Designing a nanobody against the CapF C-terminal domain-containing protein

The target comes from a Candidatus Roizmanbacteria protein annotated as containing the C-terminal domain of the capsular polysaccharide assembling protein CapF.

Target sequence: MKSVKLRQFTDHRGSLAENTLEKIMLESRHFFVSKSKPGTVRGNHYHKHKSEWFLVIKGECKLCLEDVVTKTGEERAITEKDNVLVHIGPNVAHVFVNTGSSELILLAFVNEVLDHQNPDTYEYKINL

Starting nanobody: EVQLVESGGGLVQAGGSLRLSCVASGITIRKQFMAWYRQPPGNERDWVATILKDETYYADSVKGRFTVSRDNAKNTLYLQMNSLEPEDTATYYCWDTLDKIWGQGTLVTVSS

Residues are numbered sequentially along each chain, without an antibody numbering scheme. Nothing here is measured in a lab: every structure and every outcome comes from computational prediction.

The starting binder uses both framework and loops. Its framework Y37 hydrogen-bonds to the backbone of target P38 and G39, W47 lies against those residues and target T99 and G100, and D60 hydrogen-bonds to target S101. In CDR1, F33 rests on target C64, V97 and L128, while Y57 in CDR2 meets target T99 and T97 in CDR3 meets target V41. Binder E44, K53, E55 and D99 form salt bridges with target K37, E75, K62 and K125, respectively. All substitutions below are in the binder.

Mutant 1. Variant A59->F has higher predicted affinity than the starting design. In CDR2, alanine only grazes target S101, whereas phenylalanine packs against both S101 and P38. The ring probably fills space that a methyl group cannot reach, outweighing the lost contact between binder W47 and target G100. F59 is carried forward.

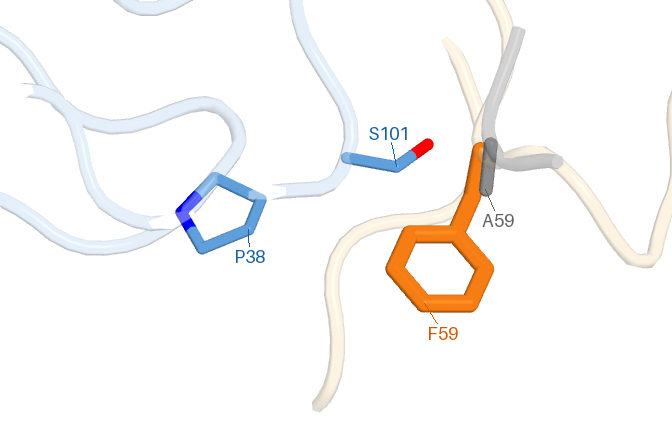
A59->F near target P38 and S101, with the old side chain gray, the new one orange and target residues blue. Here and below, any dashes link polar atoms that lie close in one sampled model; the description keeps to bonds found in a majority of the models.

Mutant 2. K31->R, in CDR1, is predicted to be affinity-neutral. Lysine brushes target L128, while arginine packs against it and hydrogen-bonds to its backbone. Extra contacts need not bring a gain, and K31 stays.

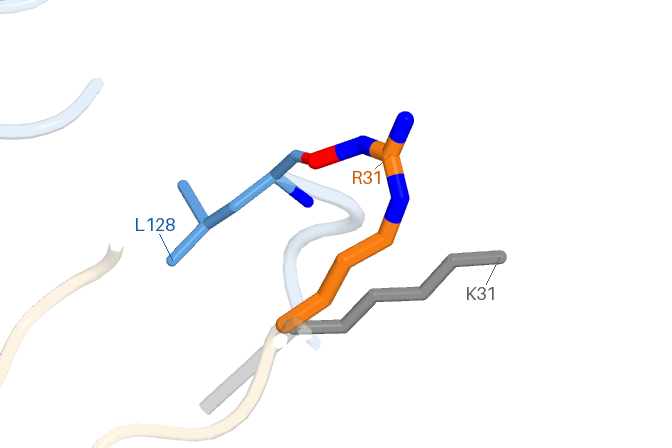
K31->R near target L128.

Mutant 3. Q32->Y, K53->M, Y57->I and F59->L are set against the best design so far, and predicted binding is far inferior. No reliable pose emerges. The substitutions remove the charge paired with target E75 and the rings lying on target T99 and P38, but their effects cannot be separated.

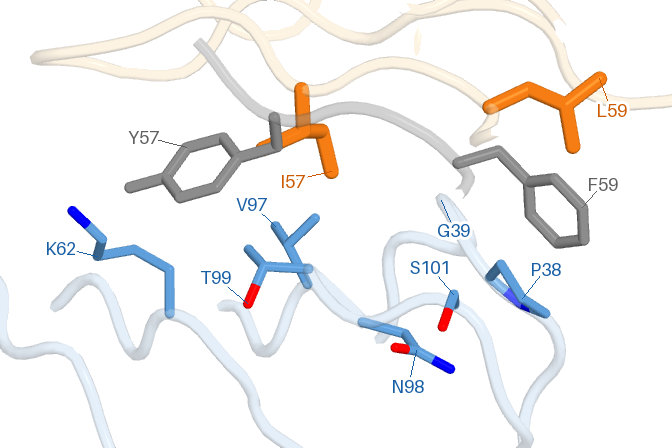
Y57->I and F59->L near target P38, K62, T99 and S101.

Mutant 4. What Y57->S does to predicted binding is reduce it sharply. The model no longer places the binder with confidence. Since this substitution comes alone, the CDR2 tyrosine clearly matters, probably because its ring offers target T99 a broad surface that serine lacks.

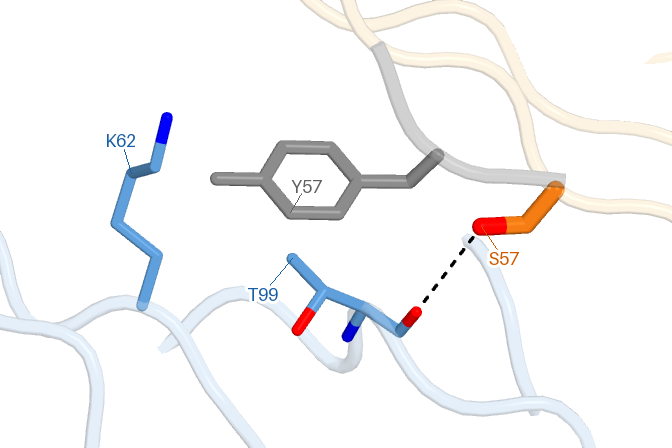
Y57->S near target K62 and T99.

Mutant 5. Variant Y58->D has predicted affinity similar to the best design so far. Either residue makes only glancing contact with target S101, so this CDR2 side chain seems to contribute little despite its neighbors' roles. Y58 stays.

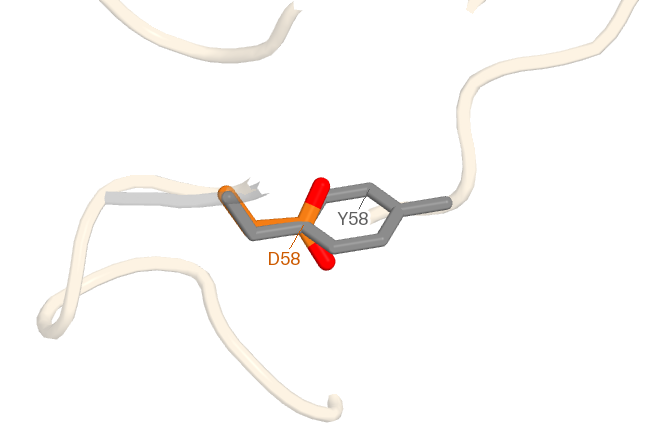
Y58->D, with no target residue close enough to be drawn.

Mutant 6. F33->P, Y58->K, F59->T and T97->A are together predicted to be affinity-reducing. P33 keeps target L128 but loses C64 and V97, and T59 gives up the packing on target P38 and S101. A97 still meets target V41, and K58 remains peripheral. Reduced nonpolar packing is a plausible cause, though no substitution is isolated.

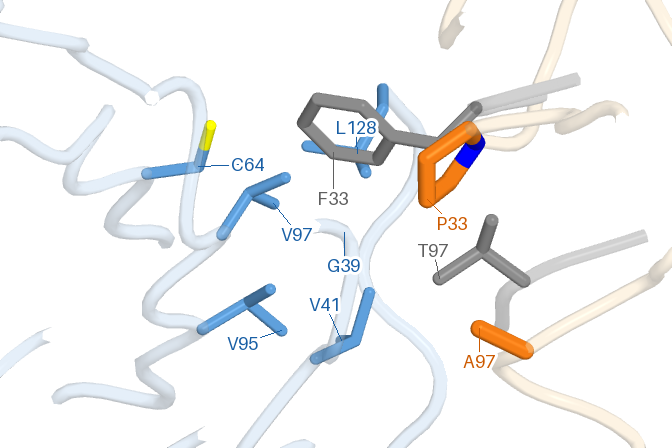
F33->P and T97->A near target V41, C64, V97 and L128.

Mutant 7. With E55->D and L98->W, predicted binding is superior to that of the best design so far. In CDR3, leucine only skims the target, while tryptophan packs against target N44, Y124 and K125. D55 keeps the salt bridge to target K62 and still sits near the like-charged E75. Binder Q32 and Y57 gain hydrogen bonds to target K125 and K62, although binder D99 loses its salt bridge and Y37 its bond to target G39. The large indole is the likelier contributor, but it is not tested alone. Both substitutions are carried forward.

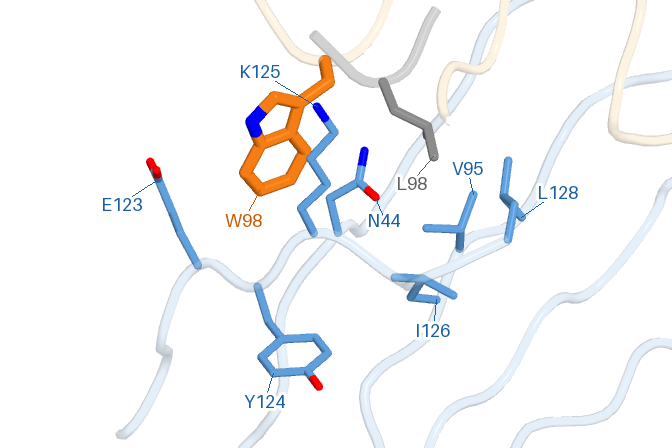
L98->W near target N44, V95, Y124, K125 and L128.

Mutant 8. What L52->Y and Y57->N do to predicted binding is weaken it greatly, leaving no dependable pose. Tyrosine may crowd the spot where L52 meets target L128. Losing the ring at 57, along with its hydrogen bond to target K62, could also be enough.

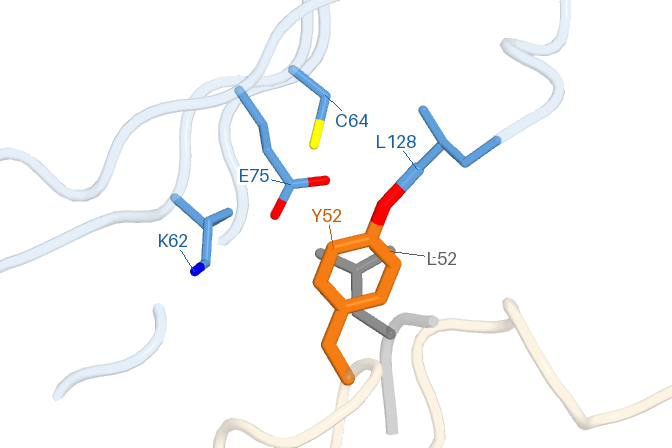
L52->Y near target K62, C64, E75 and L128.

Mutant 9. The variant with Q32->V and D54->G has similar predicted affinity to the best design so far. Valine cannot make glutamine's hydrogen bond to target K125, and position 54 has no lasting contact either way. Binder E44 also loses its salt bridge to target K37, so both polar links look dispensable. Neither substitution is kept here.

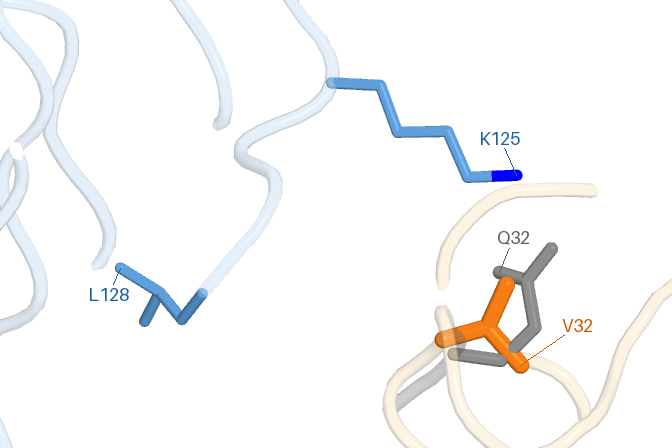
Q32->V near target K125 and L128.

Mutant 10. F33->V, T50->M, Y58->Q and T97->I are predicted to be strongly affinity-reducing. V33 withdraws from target V41 and V95, M50 newly reaches target G39 and V97, I97 stays on target V41, and Q58 remains marginal. Binder W98 loses target N44 but gains V95. Added bulk at 50 or 97 may disturb the fit, though the contacts do not settle this.

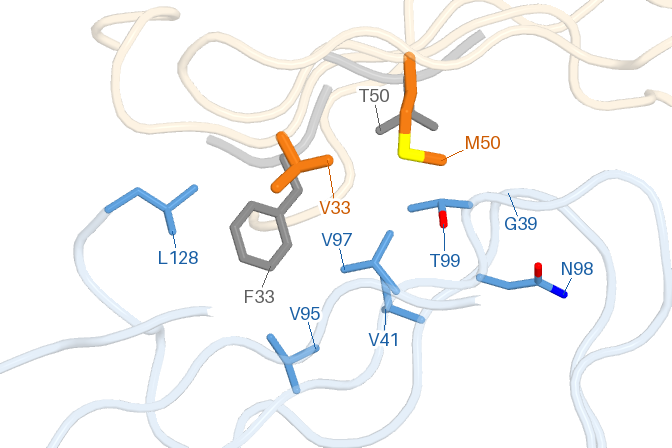
F33->V and T50->M near target G39, V41, V95, V97 and L128.

Mutant 11. K31->R with F33->V is set against the best design so far, and predicted binding is indistinguishable. Both new side chains touch target L128 only lightly. The packing of F33 disappears, while binder Y37 regains its bond to target G39 and W47 returns to target G100, perhaps compensating. F33->V is thus unlikely to explain the previous drop alone. The pair is not kept.

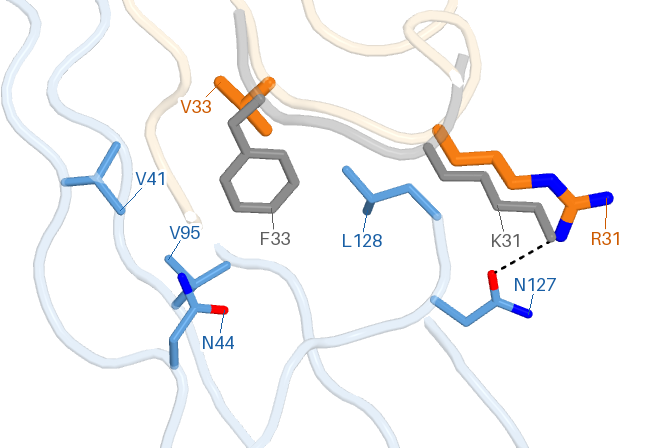
F33->V and K31->R near target V41, V95, N127 and L128.

Mutant 12. What K31->P, T50->I, D55->N and F59->W do to predicted binding is reduce it steeply. No trustworthy pose remains. Proline constrains CDR1, asparagine removes the charge facing target K62, and positions 50 and 59 both grow. Any could contribute, though this is another large drop involving a bulkier residue at 50.

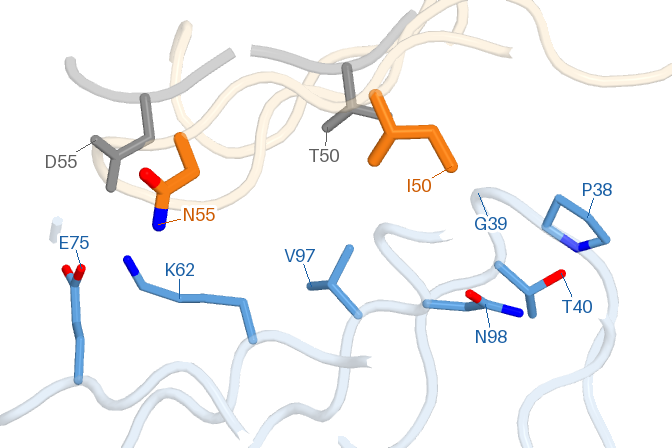
D55->N and T50->I, laid onto the earlier design's pose, near target G39, K62, E75 and V97.

Mutant 13. The variant with R30->E, Q32->V, F33->V and D54->G has higher predicted affinity than the best design so far. The three new CDR1 residues only brush target L128, with V33 also near target V97, and G54 makes no lasting contact. Binder L52 shifts from target L128 to C64, while Y37 and W47 recover target G39 and G100. A slimmer CDR1 may let the binder settle better. R30->E is the only substitution not seen in a neutral mutant, but the gain could require the combination. All four are carried forward.

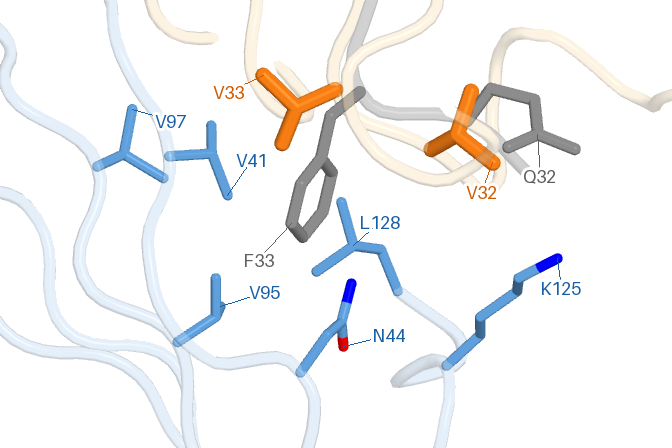
F33->V and Q32->V near target V41, V97, K125 and L128.

Mutant 14. Y57->K and T97->W are predicted to be strongly affinity-reducing, and the pose becomes uncertain. Lysine replaces the ring with a positive charge near target K62, while tryptophan may be too large where threonine meets target V41.

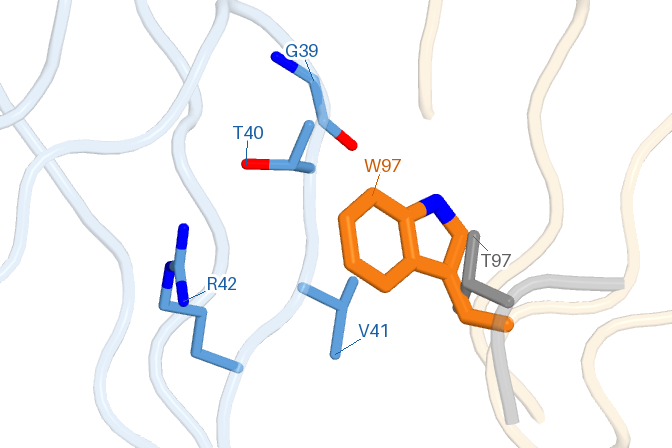
T97->W, laid onto the earlier design's pose, near target G39, T40, V41 and R42.

Mutant 15. Y57->S is now set against the updated best design so far, and predicted binding is inferior. Serine still contacts target T99, but the hydrogen bond to target K62 goes, as does the packing of binder L52 on target V97. The drop is milder than in mutant 4, perhaps because the surrounding interface now holds the pose better.

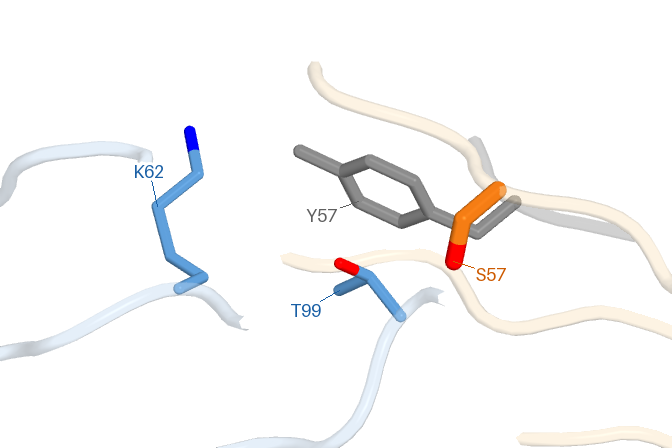
Y57->S near target K62 and T99.

Mutant 16. What V33->E, K53->H, W98->Y and D99->S do to predicted binding is cut it severely, with no credible pose. They put a charge near target V97 and L128, remove the charged partners of target E75 and K125, and replace the indole, which by now packs on target V41, N44, V95 and L128 and hydrogen-bonds to the I126 backbone. No single cause can be assigned.

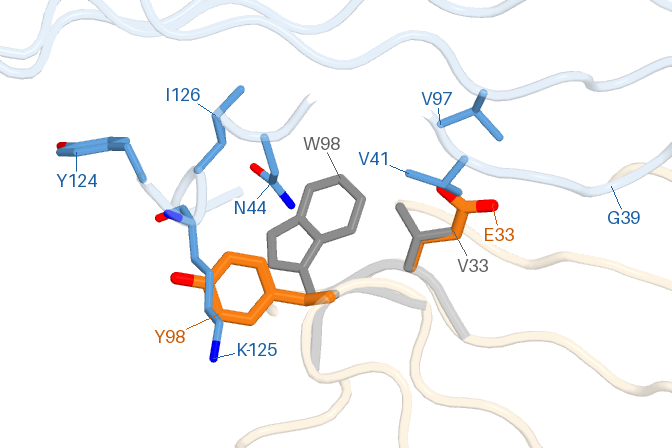
W98->Y and V33->E, laid onto the earlier design's pose, near target V41, N44, V97 and I126.

Mutant 17. The variant with T28->D, V32->Q, G54->S and F59->A has lower predicted affinity than the best design so far. Positions 28, 32 and 54 make little or no contact before or after. A59 loses the packing on target S101, and binder L52 leaves target C64 and V97. Given mutant 1, the missing phenylalanine is the likeliest cause.

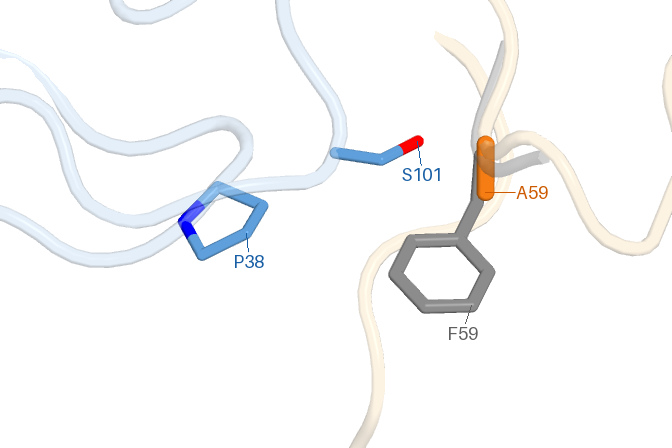
F59->A near target P38 and S101.

Mutant 18. L52->I, D55->N, Y57->F and Y58->I are together predicted to be affinity-neutral. I52 keeps target K62 and V97 but loses C64, F57 stays on target T99, and I58 is peripheral. Both the salt bridge and the hydrogen bond to target K62 vanish, though N55 also removes a negative charge near target E75. This suggests that the ring at 57 matters more than its hydroxyl. These substitutions are not kept.

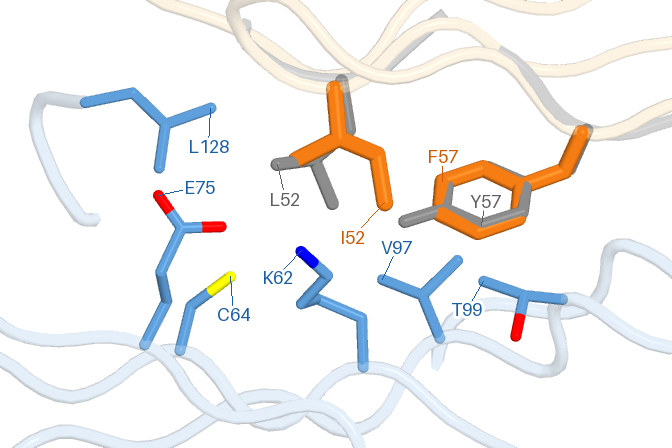
L52->I and Y57->F near target K62, C64, V97 and T99.

The best design overall is mutant 13, which carries R30->E, Q32->V, F33->V, D54->G, E55->D, A59->F and L98->W. Its predicted binding is far better than that of the starting design, and its interface is modelled with confidence.

Final nanobody: EVQLVESGGGLVQAGGSLRLSCVASGITIEKVVMAWYRQPPGNERDWVATILKGDTYYFDSVKGRFTVSRDNAKNTLYLQMNSLEPEDTATYYCWDTWDKIWGQGTLVTVSS

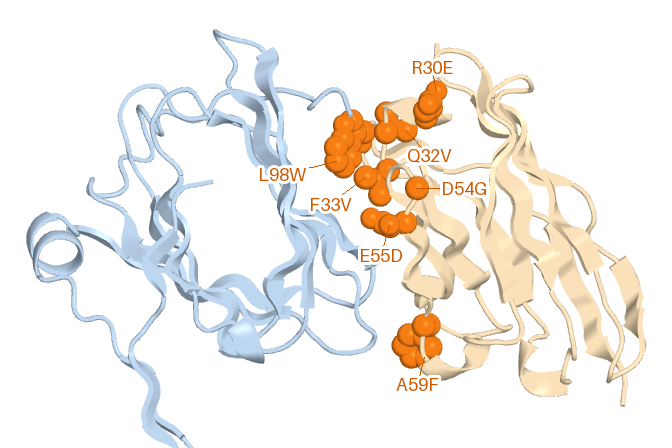
The final complex, with the target pale blue, the binder pale orange and side chains that differ from the start as orange spheres.

Against this target, the predictions favor well-placed aromatic rings. The clearest cases are binder 57, where tyrosine or phenylalanine covers target T99, and F59 beside target S101. W98 spans target V41, N44, V95 and L128, though its benefit is seen only alongside D55. An aliphatic residue at binder 52 suits target K62, C64 and V97. Framework Y37, W47 and D60 hold the target's P38 to G39 and T99 to S101 segments, but are never varied.

The favored design also pairs binder K53 with target E75 and D99 with target K125, although neither is tested alone, and its salt bridge from D55 appears replaceable. Valine suffices at binder 32 and 33, and position 58 is permissive. The predictions argue most firmly against losing the ring at 57 or shrinking F59. More tentatively, because the evidence comes from combined substitutions, they favor avoiding extra bulk at binder 50, 52 and 97.